# Mutating a minibinder against a bacterial HNH endonuclease

Target, a bacterial HNH endonuclease: MNPAFHTETHRVARKRHTCTECRGYIEPGDRYEFVSGLWDGDVSTYKTCAQCEAARDFYVNELNSTDFRDHEEGAYCYREVRCDLEEAANDIPPGTGLKFRAYRHVVGMRRRGKAAREERNAELLLVCQRRDVASLERAQ

Starting minibinder: MDKYLRVLVKYLSTPPDFGAYDDLELFKMFRSYRRLTRAGRLDEVRREVPGENLEAFIAYRRRVNG

The predicted pose of the binder on its target:
């Protein structure tokens, strides 16, 4: 769907963000792509870490080639890069360098997202533990 | 159809030579086959290419993927 308008810029993060594609963290000092636009009255923003941008470029330029994009813009959808790349990688013949390169991107996306999720879960556990201790101290 | 049907027609209108295709060509055929199959549209390929060529491709894909 074409937006009413949108902007695409590269930024250097000044605070932590979450990558739209892998759900990993974009840390202060990291470069990332920022997209903002208006689709049917709804504002949407997308932040893409440098590694997911590389994965997207690999998908668009090497797997979703001109032969597939004949007379159309090469296309990807925000939030769909990992799924689309993994689906494509599954169709590459086994034992090939192309398949290895595709899966390397997919695995990287999964690892970054997992690490961020585990960090968030560990922080939540600590908050719950502090609350439990405070509750015990009050029960005197 | 789009691009997936065009891919299979391009490669399977003549007897396939799987030893001659590079990795990207095989990828395009495998992806196109899977997407058309999942969409329930494999019959469109059967109408456009010789059945023996499609069956050779299906057998090859099965062997390669184990």
């Amino acid at each position: 769907m074409n937006p009413a308008f949108h902007t695409e810029t590269h930024r250097v993060a000044r605070k932590r963000h979450t990558c739209t594609e892998c759900r990993g963290y974009i840390e202060p000092g990291d470069r990332y792509e920022f997209v903002s636009g208006l689709w049917d009255g709804d504002v949407s923003t997308y932040k893409t870490c440098a590694q997911c941008e590389a994965a997207r470029d690999f998908y668009v330029n090497e797997l979703n080639s001109t032969d597939f994009r004949d007379h159309e813009e090469g296309a990807y959808c925000y939030r769909e890069v990992r799924c689309d790349l993994e689906e494509a990688a599954n169709d590459i013949p086994p034992g090939t360098g192309l398949k290895f390169r595709a899966y390397r991107h997919v695995v990287g996306m999964r690892r970054r997202g997992k690490a961020a999720r585990e960090e968030r879960n560990a922080e939540l556990l600590l908050v719950c533990q502090r609350r439990d201790v405070a509750s015990l101290e009050r029960a005197q | 159809m789009d691009k997936y049907l065009r891919v299979l027609v391009k490669y399977l209108s003549t007897p396939p030579d799987f030893g001659a295709y590079d990795d990207l060509e095989l990828f395009k055929m495998f992806r196109s086959y899977r997407r058309l199959t999942r969409a329930g549209r494999l019959d469109e390929v059967r109408r456009e290419v010789p059945g023996e060529n499609l069956e050779a491709f299906i057998a090859y894909r099965r062997r390669v993927n184990g």

All structures and outcomes here are computed, with each verdict resting on a predicted interface rather than a laboratory measurement.

## Binder helix 2 and the loop before it

Variant 1. Binder K28, in helix 2, forms a salt bridge with target D67 and rests against target F68, both in a loop. What does K28H do?

Result: A large predicted gain, and K28H is carried forward. H28 keeps the F68 contact and trades the salt bridge for a hydrogen bond to the backbone of target L63. Nearby, binder L24 meets L63, binder Y11 replaces K3 and Y4 against F68, and binder R31 loses its hydrogen bond to target Y59. The compact, hydrogen-bonding ring probably seats the helix better than a flexible lysine does.

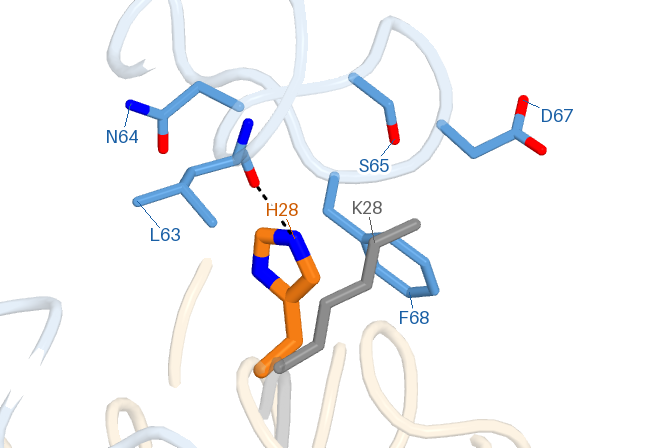
K28H, with the old side chain in gray, the new one in orange, and target L63, N64, S65, D67 and F68 in blue. Each close-up shows one of several predicted models, with close polar atoms joined by dashes; the description keeps to bonds found in a majority of the models.

Variant 2. Binder E25, in helix 2, has no lasting contact with the target. How does E25Y compare with the best design so far?

Result: Predicted binding is about the same, and E25 stays. The tyrosine reaches target F68, but this extra contact appears to add little.

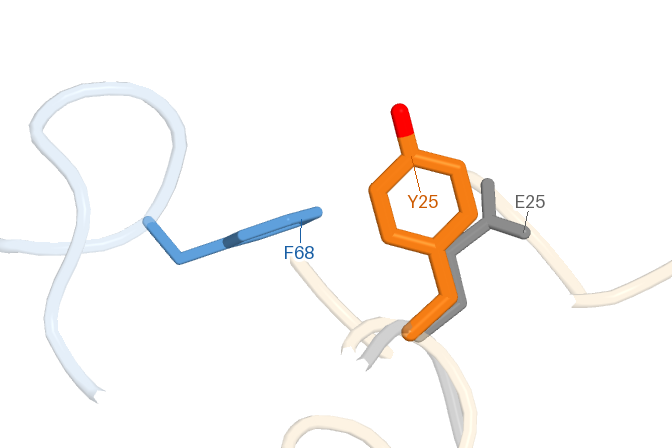
E25Y beside target F68.

Variant 3. Binder A20 lies in the loop before helix 2 and does not steadily touch the target. What follows from A20S?

Result: No appreciable predicted change, so A20 is retained. Serine does not engage the target either. Binder Y11 loses its contact with target F68, apparently at little cost.

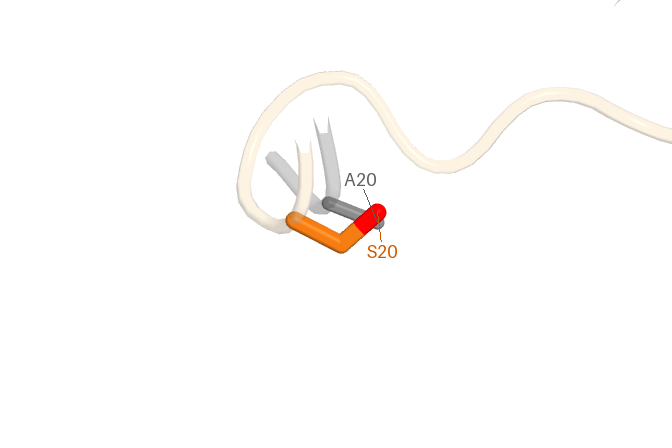
A20S, with no target residue near enough to draw.

Variant 4. Binder F27, in helix 2, nestles against target L63, A88, D91 and I92. What happens when F27Y adds a hydroxyl?

Result: The variant is expected to be a weaker binder and is set aside. Y27 touches the same residues, while binder F30 loses contact with target P93. This largely nonpolar patch may accommodate the hydroxyl poorly, disturbing the packing next to it.

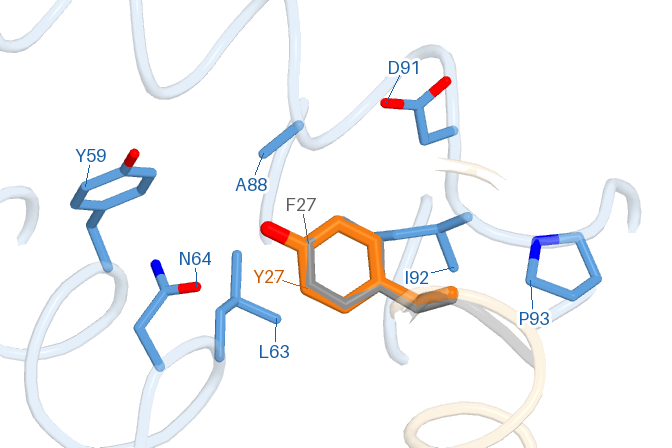
F27Y among target Y59, L63, N64, A88, D91, I92 and P93.

Variant 5. Binder R34, farther along helix 2, lies against target E87 and D91 and forms salt bridges with both. How does R34Y fare?

Result: A large predicted loss, so R34 stays. The binder can no longer be placed reliably, which leaves its new contacts unknown. A bulky, uncharged ring is plausibly a poor match for this acidic face of a target helix.

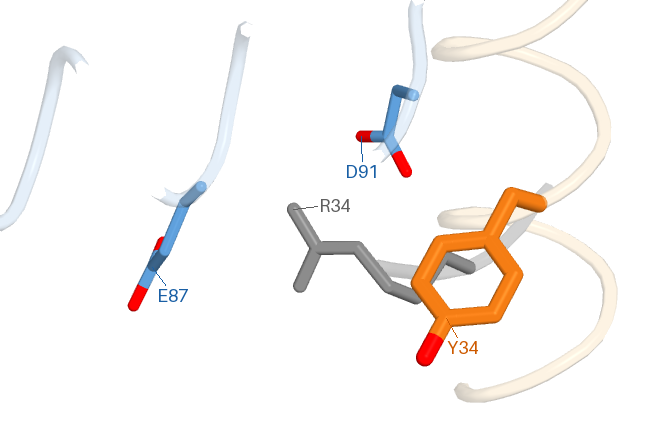
R34Y with target E87 and D91.

Variant 6. Binder H28 hydrogen-bonds to the backbone of target L63 and leans on target F68. What is the effect of H28Y?

Result: This is expected to be a much weaker binder, and H28 is kept. Tyrosine still meets F68 but lacks the backbone bond. Lysine lacked it too, which suggests that histidine's size and bonding geometry matter more than simply having a ring.

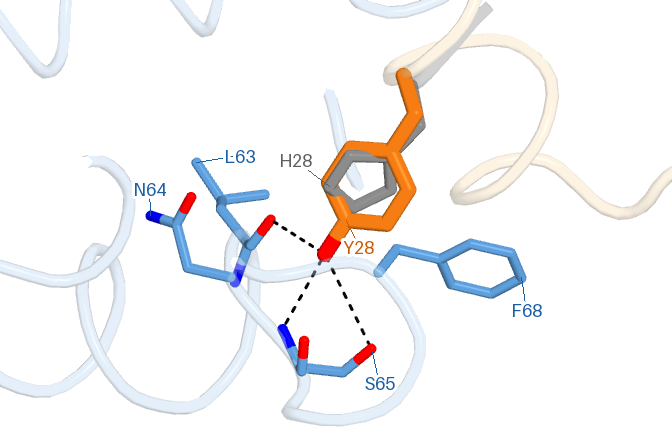
H28Y near target L63, N64, S65 and F68.

Variant 7. Binder D23, early in helix 2, sits against T96 in a target loop. What does D23F do?

Result: The predicted loss is large, and D23 remains. No dependable arrangement of the complex emerges, so contacts cannot explain the outcome. One possibility is that the site needs a small or polar side chain.

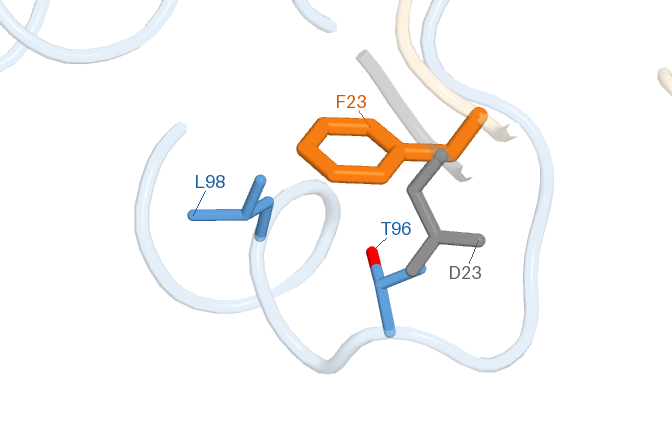
D23F with target T96 and L98.

## Binder helix 4

Variant 8. Binder N65, in helix 4, only grazes target P94. How does N65M compare with the best design so far?

Result: It is expected to be a stronger binder, and N65M joins K28H in the best design so far. M65 lies against target D91, while binder Y11 loses contact with target F68. The longer, flexible methionine probably fits against surface that asparagine could not cover.

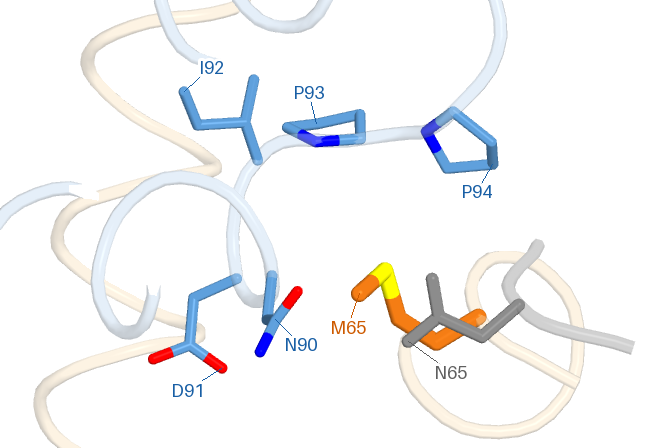
N65M beside target N90, D91, I92, P93 and P94.

## Around the target's acidic helix and F68 loop

Variant 9. Binder R38, in helix 2, forms a salt bridge with target E87. What happens with R38K, which preserves the charge?

Result: Predicted binding is essentially unchanged, and R38 stays. Lysine makes no lasting target contact, so this salt bridge seems to contribute little.

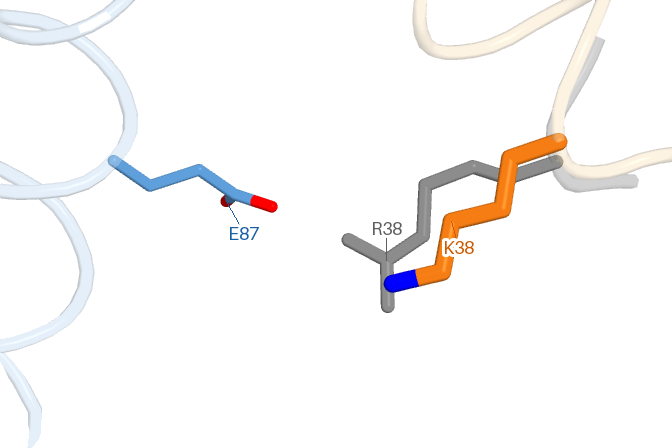
R38K with target E87.

Variant 10. Binder V7, in helix 1, rests on target F68. How does the similarly sized but more polar V7T fare?

Result: Neither a predicted gain nor a loss, and V7 is retained. Threonine only brushes F68, suggesting that close packing from this position is not essential.

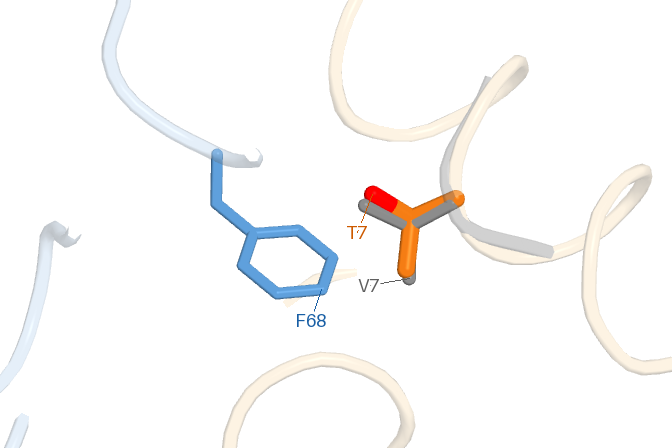
V7T beside target F68.

Variant 11. Binder R35, in helix 2, also pairs its charge with target E87. What does R35Y do?

Result: The prediction is level with the best design so far, which keeps R35. Tyrosine gives up the salt bridge and finds no steady partner. The bridge may be worth little, as is common for charge pairs exposed to water.

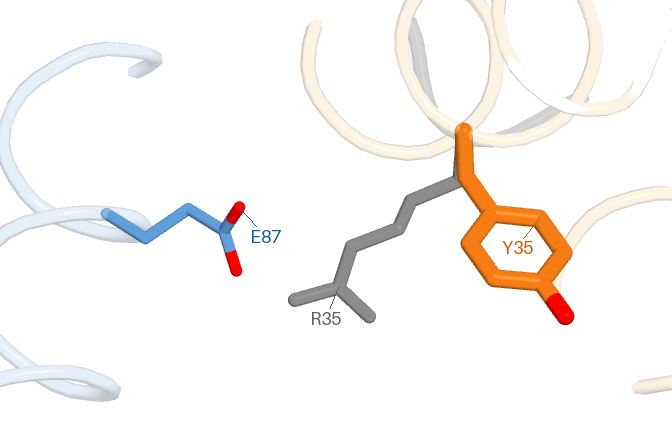
R35Y with target E87.

Variant 12. The ring of binder F27 contacts target L63, A88, D91 and I92. What is the effect of the smaller, polar F27N?

Result: A predicted loss, so F27 stays. Asparagine hydrogen-bonds to the backbones of A88 and D91 and still touches I92, but no longer reaches L63. Binder R31 shifts its hydrogen bond from target N64 to the L63 backbone and meets target F68. Binder K3 gains a salt bridge with target E73, and binder V64 leaves target P94. The new polar bonds apparently cannot replace the ring's packing. Together with F27Y, this points to a preference for a fully nonpolar side chain.

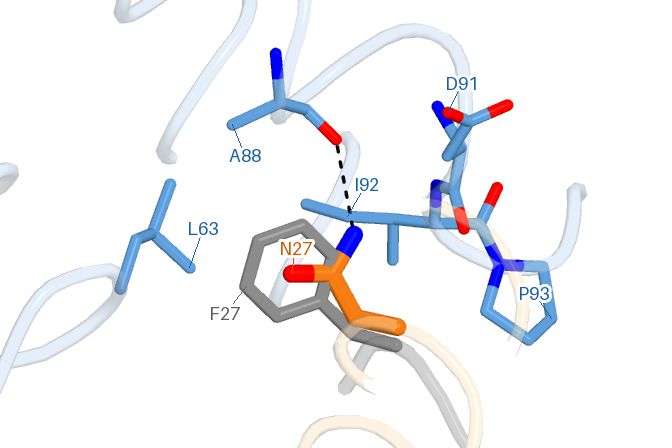
F27N among target L63, A88, D91, I92 and P93.

Variant 13. R38G removes the binder side chain at position 38, which bridges to target E87. How does the design respond?

Result: With little predicted change, so R38 is again retained. Glycine has no steady target contact. As with R38K, the bridge looks dispensable, and even glycine's tendency to loosen helices carries no evident cost.

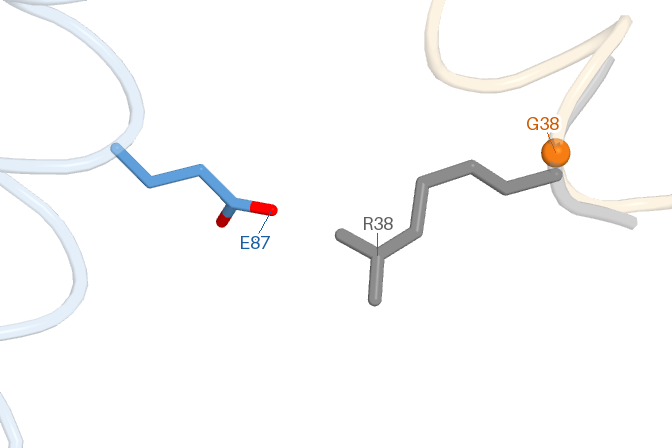
R38G near target E87.

Variant 14. R35F puts a nonpolar ring in place of the binder arginine that pairs with target E87. What follows?

Result: Binding is expected to be about the same, and the mutation is not adopted. Phenylalanine, like tyrosine here, makes no lasting target contact, supporting the inference that this bridge is not needed.

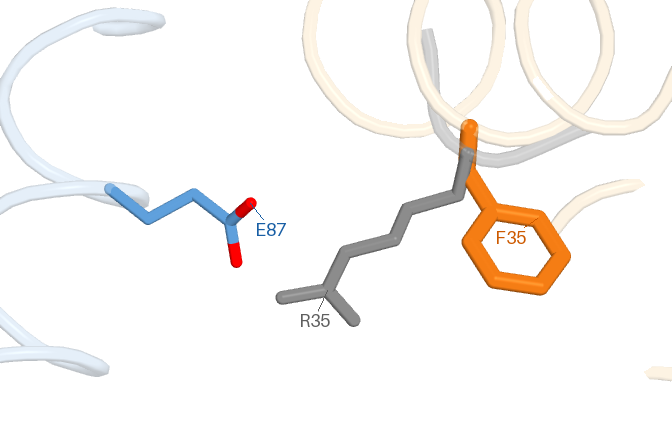
R35F near target E87.

Variant 15. In the best design so far, binder R34 lies against target D91 and forms a salt bridge with it. What does R34H do?

Result: Predicted binding holds steady, and R34 remains. Histidine stays against D91 and hydrogen-bonds to it, so a well-placed polar partner may suffice without a full positive charge. Tyrosine, tried before N65M was present, may have had the wrong shape to serve as one.

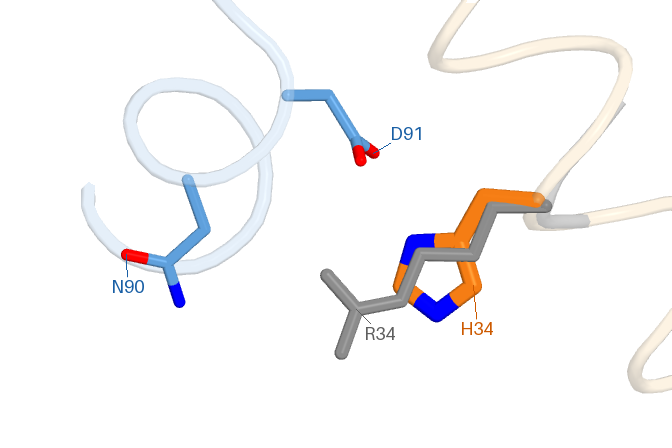
R34H with target N90 and D91.

Variant 16. Binder R6, in helix 1, makes only glancing contact with target H71. How does R6Y fare?

Result: There is no clear predicted difference, and R6 stays. Tyrosine settles against target F68, and binder Y11 regains its contact there. As with E25Y, further packing around F68 seems to bring little.

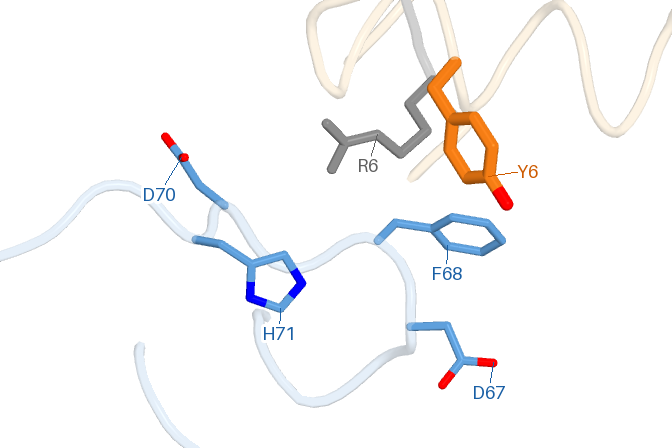
R6Y near target D67, F68, D70 and H71.

Variant 17. Binder V7 touches target F68. What happens when V7L enlarges the side chain?

Result: The variant is expected to bind about as well as the best design so far, which keeps V7. Leucine also rests on F68. With threonine tolerated too, this position seems insensitive to modest changes in size or polarity.

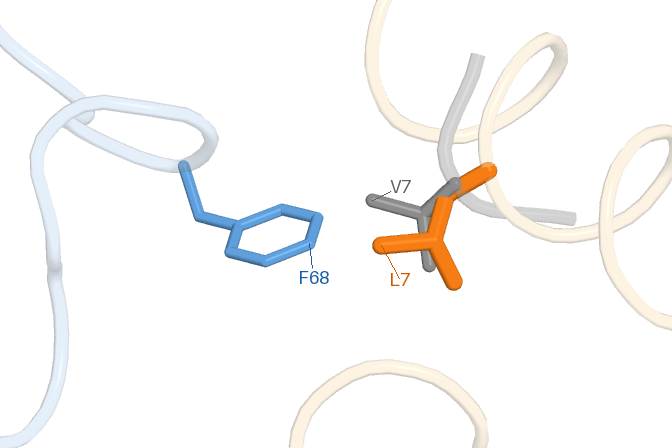
V7L beside target F68.

## The interface as a whole

The best design overall carries K28H+N65M, a large predicted gain over the start.

Its sequence: MDKYLRVLVKYLSTPPDFGAYDDLELFHMFRSYRRLTRAGRLDEVRREVPGENLEAFIAYRRRVMG

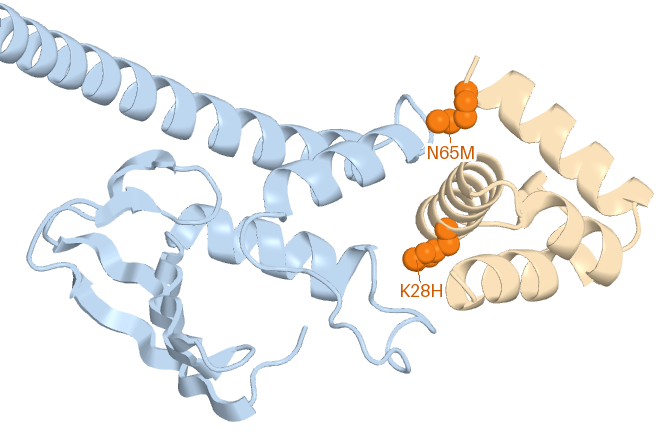
The whole final complex, with the target in pale blue, the binder in pale orange and the side chains changed by K28H+N65M as orange spheres.

The predictions favor an interface carried by binder helix 2. At position 27 they prefer nonpolar phenylalanine against target L63, A88, D91 and I92. At 28 they prefer histidine, which bonds to the target L63 backbone while touching F68. Position 34 suits a polar partner for target D91, either arginine or histidine, and position 23 favors aspartate over a bulky ring beside target T96. From helix 4, methionine at 65 adds packing against D91.

Binder positions 6, 7, 20, 25, 35 and 38 tolerate the mutations tried, although the salt bridges from 35 and 38 to target E87 are only ever removed one at a time. Extra aromatic contacts with target F68 bring no predicted gain. The predictions favor avoiding added polarity at 27, lysine or tyrosine at 28, tyrosine at 34 and phenylalanine at 23.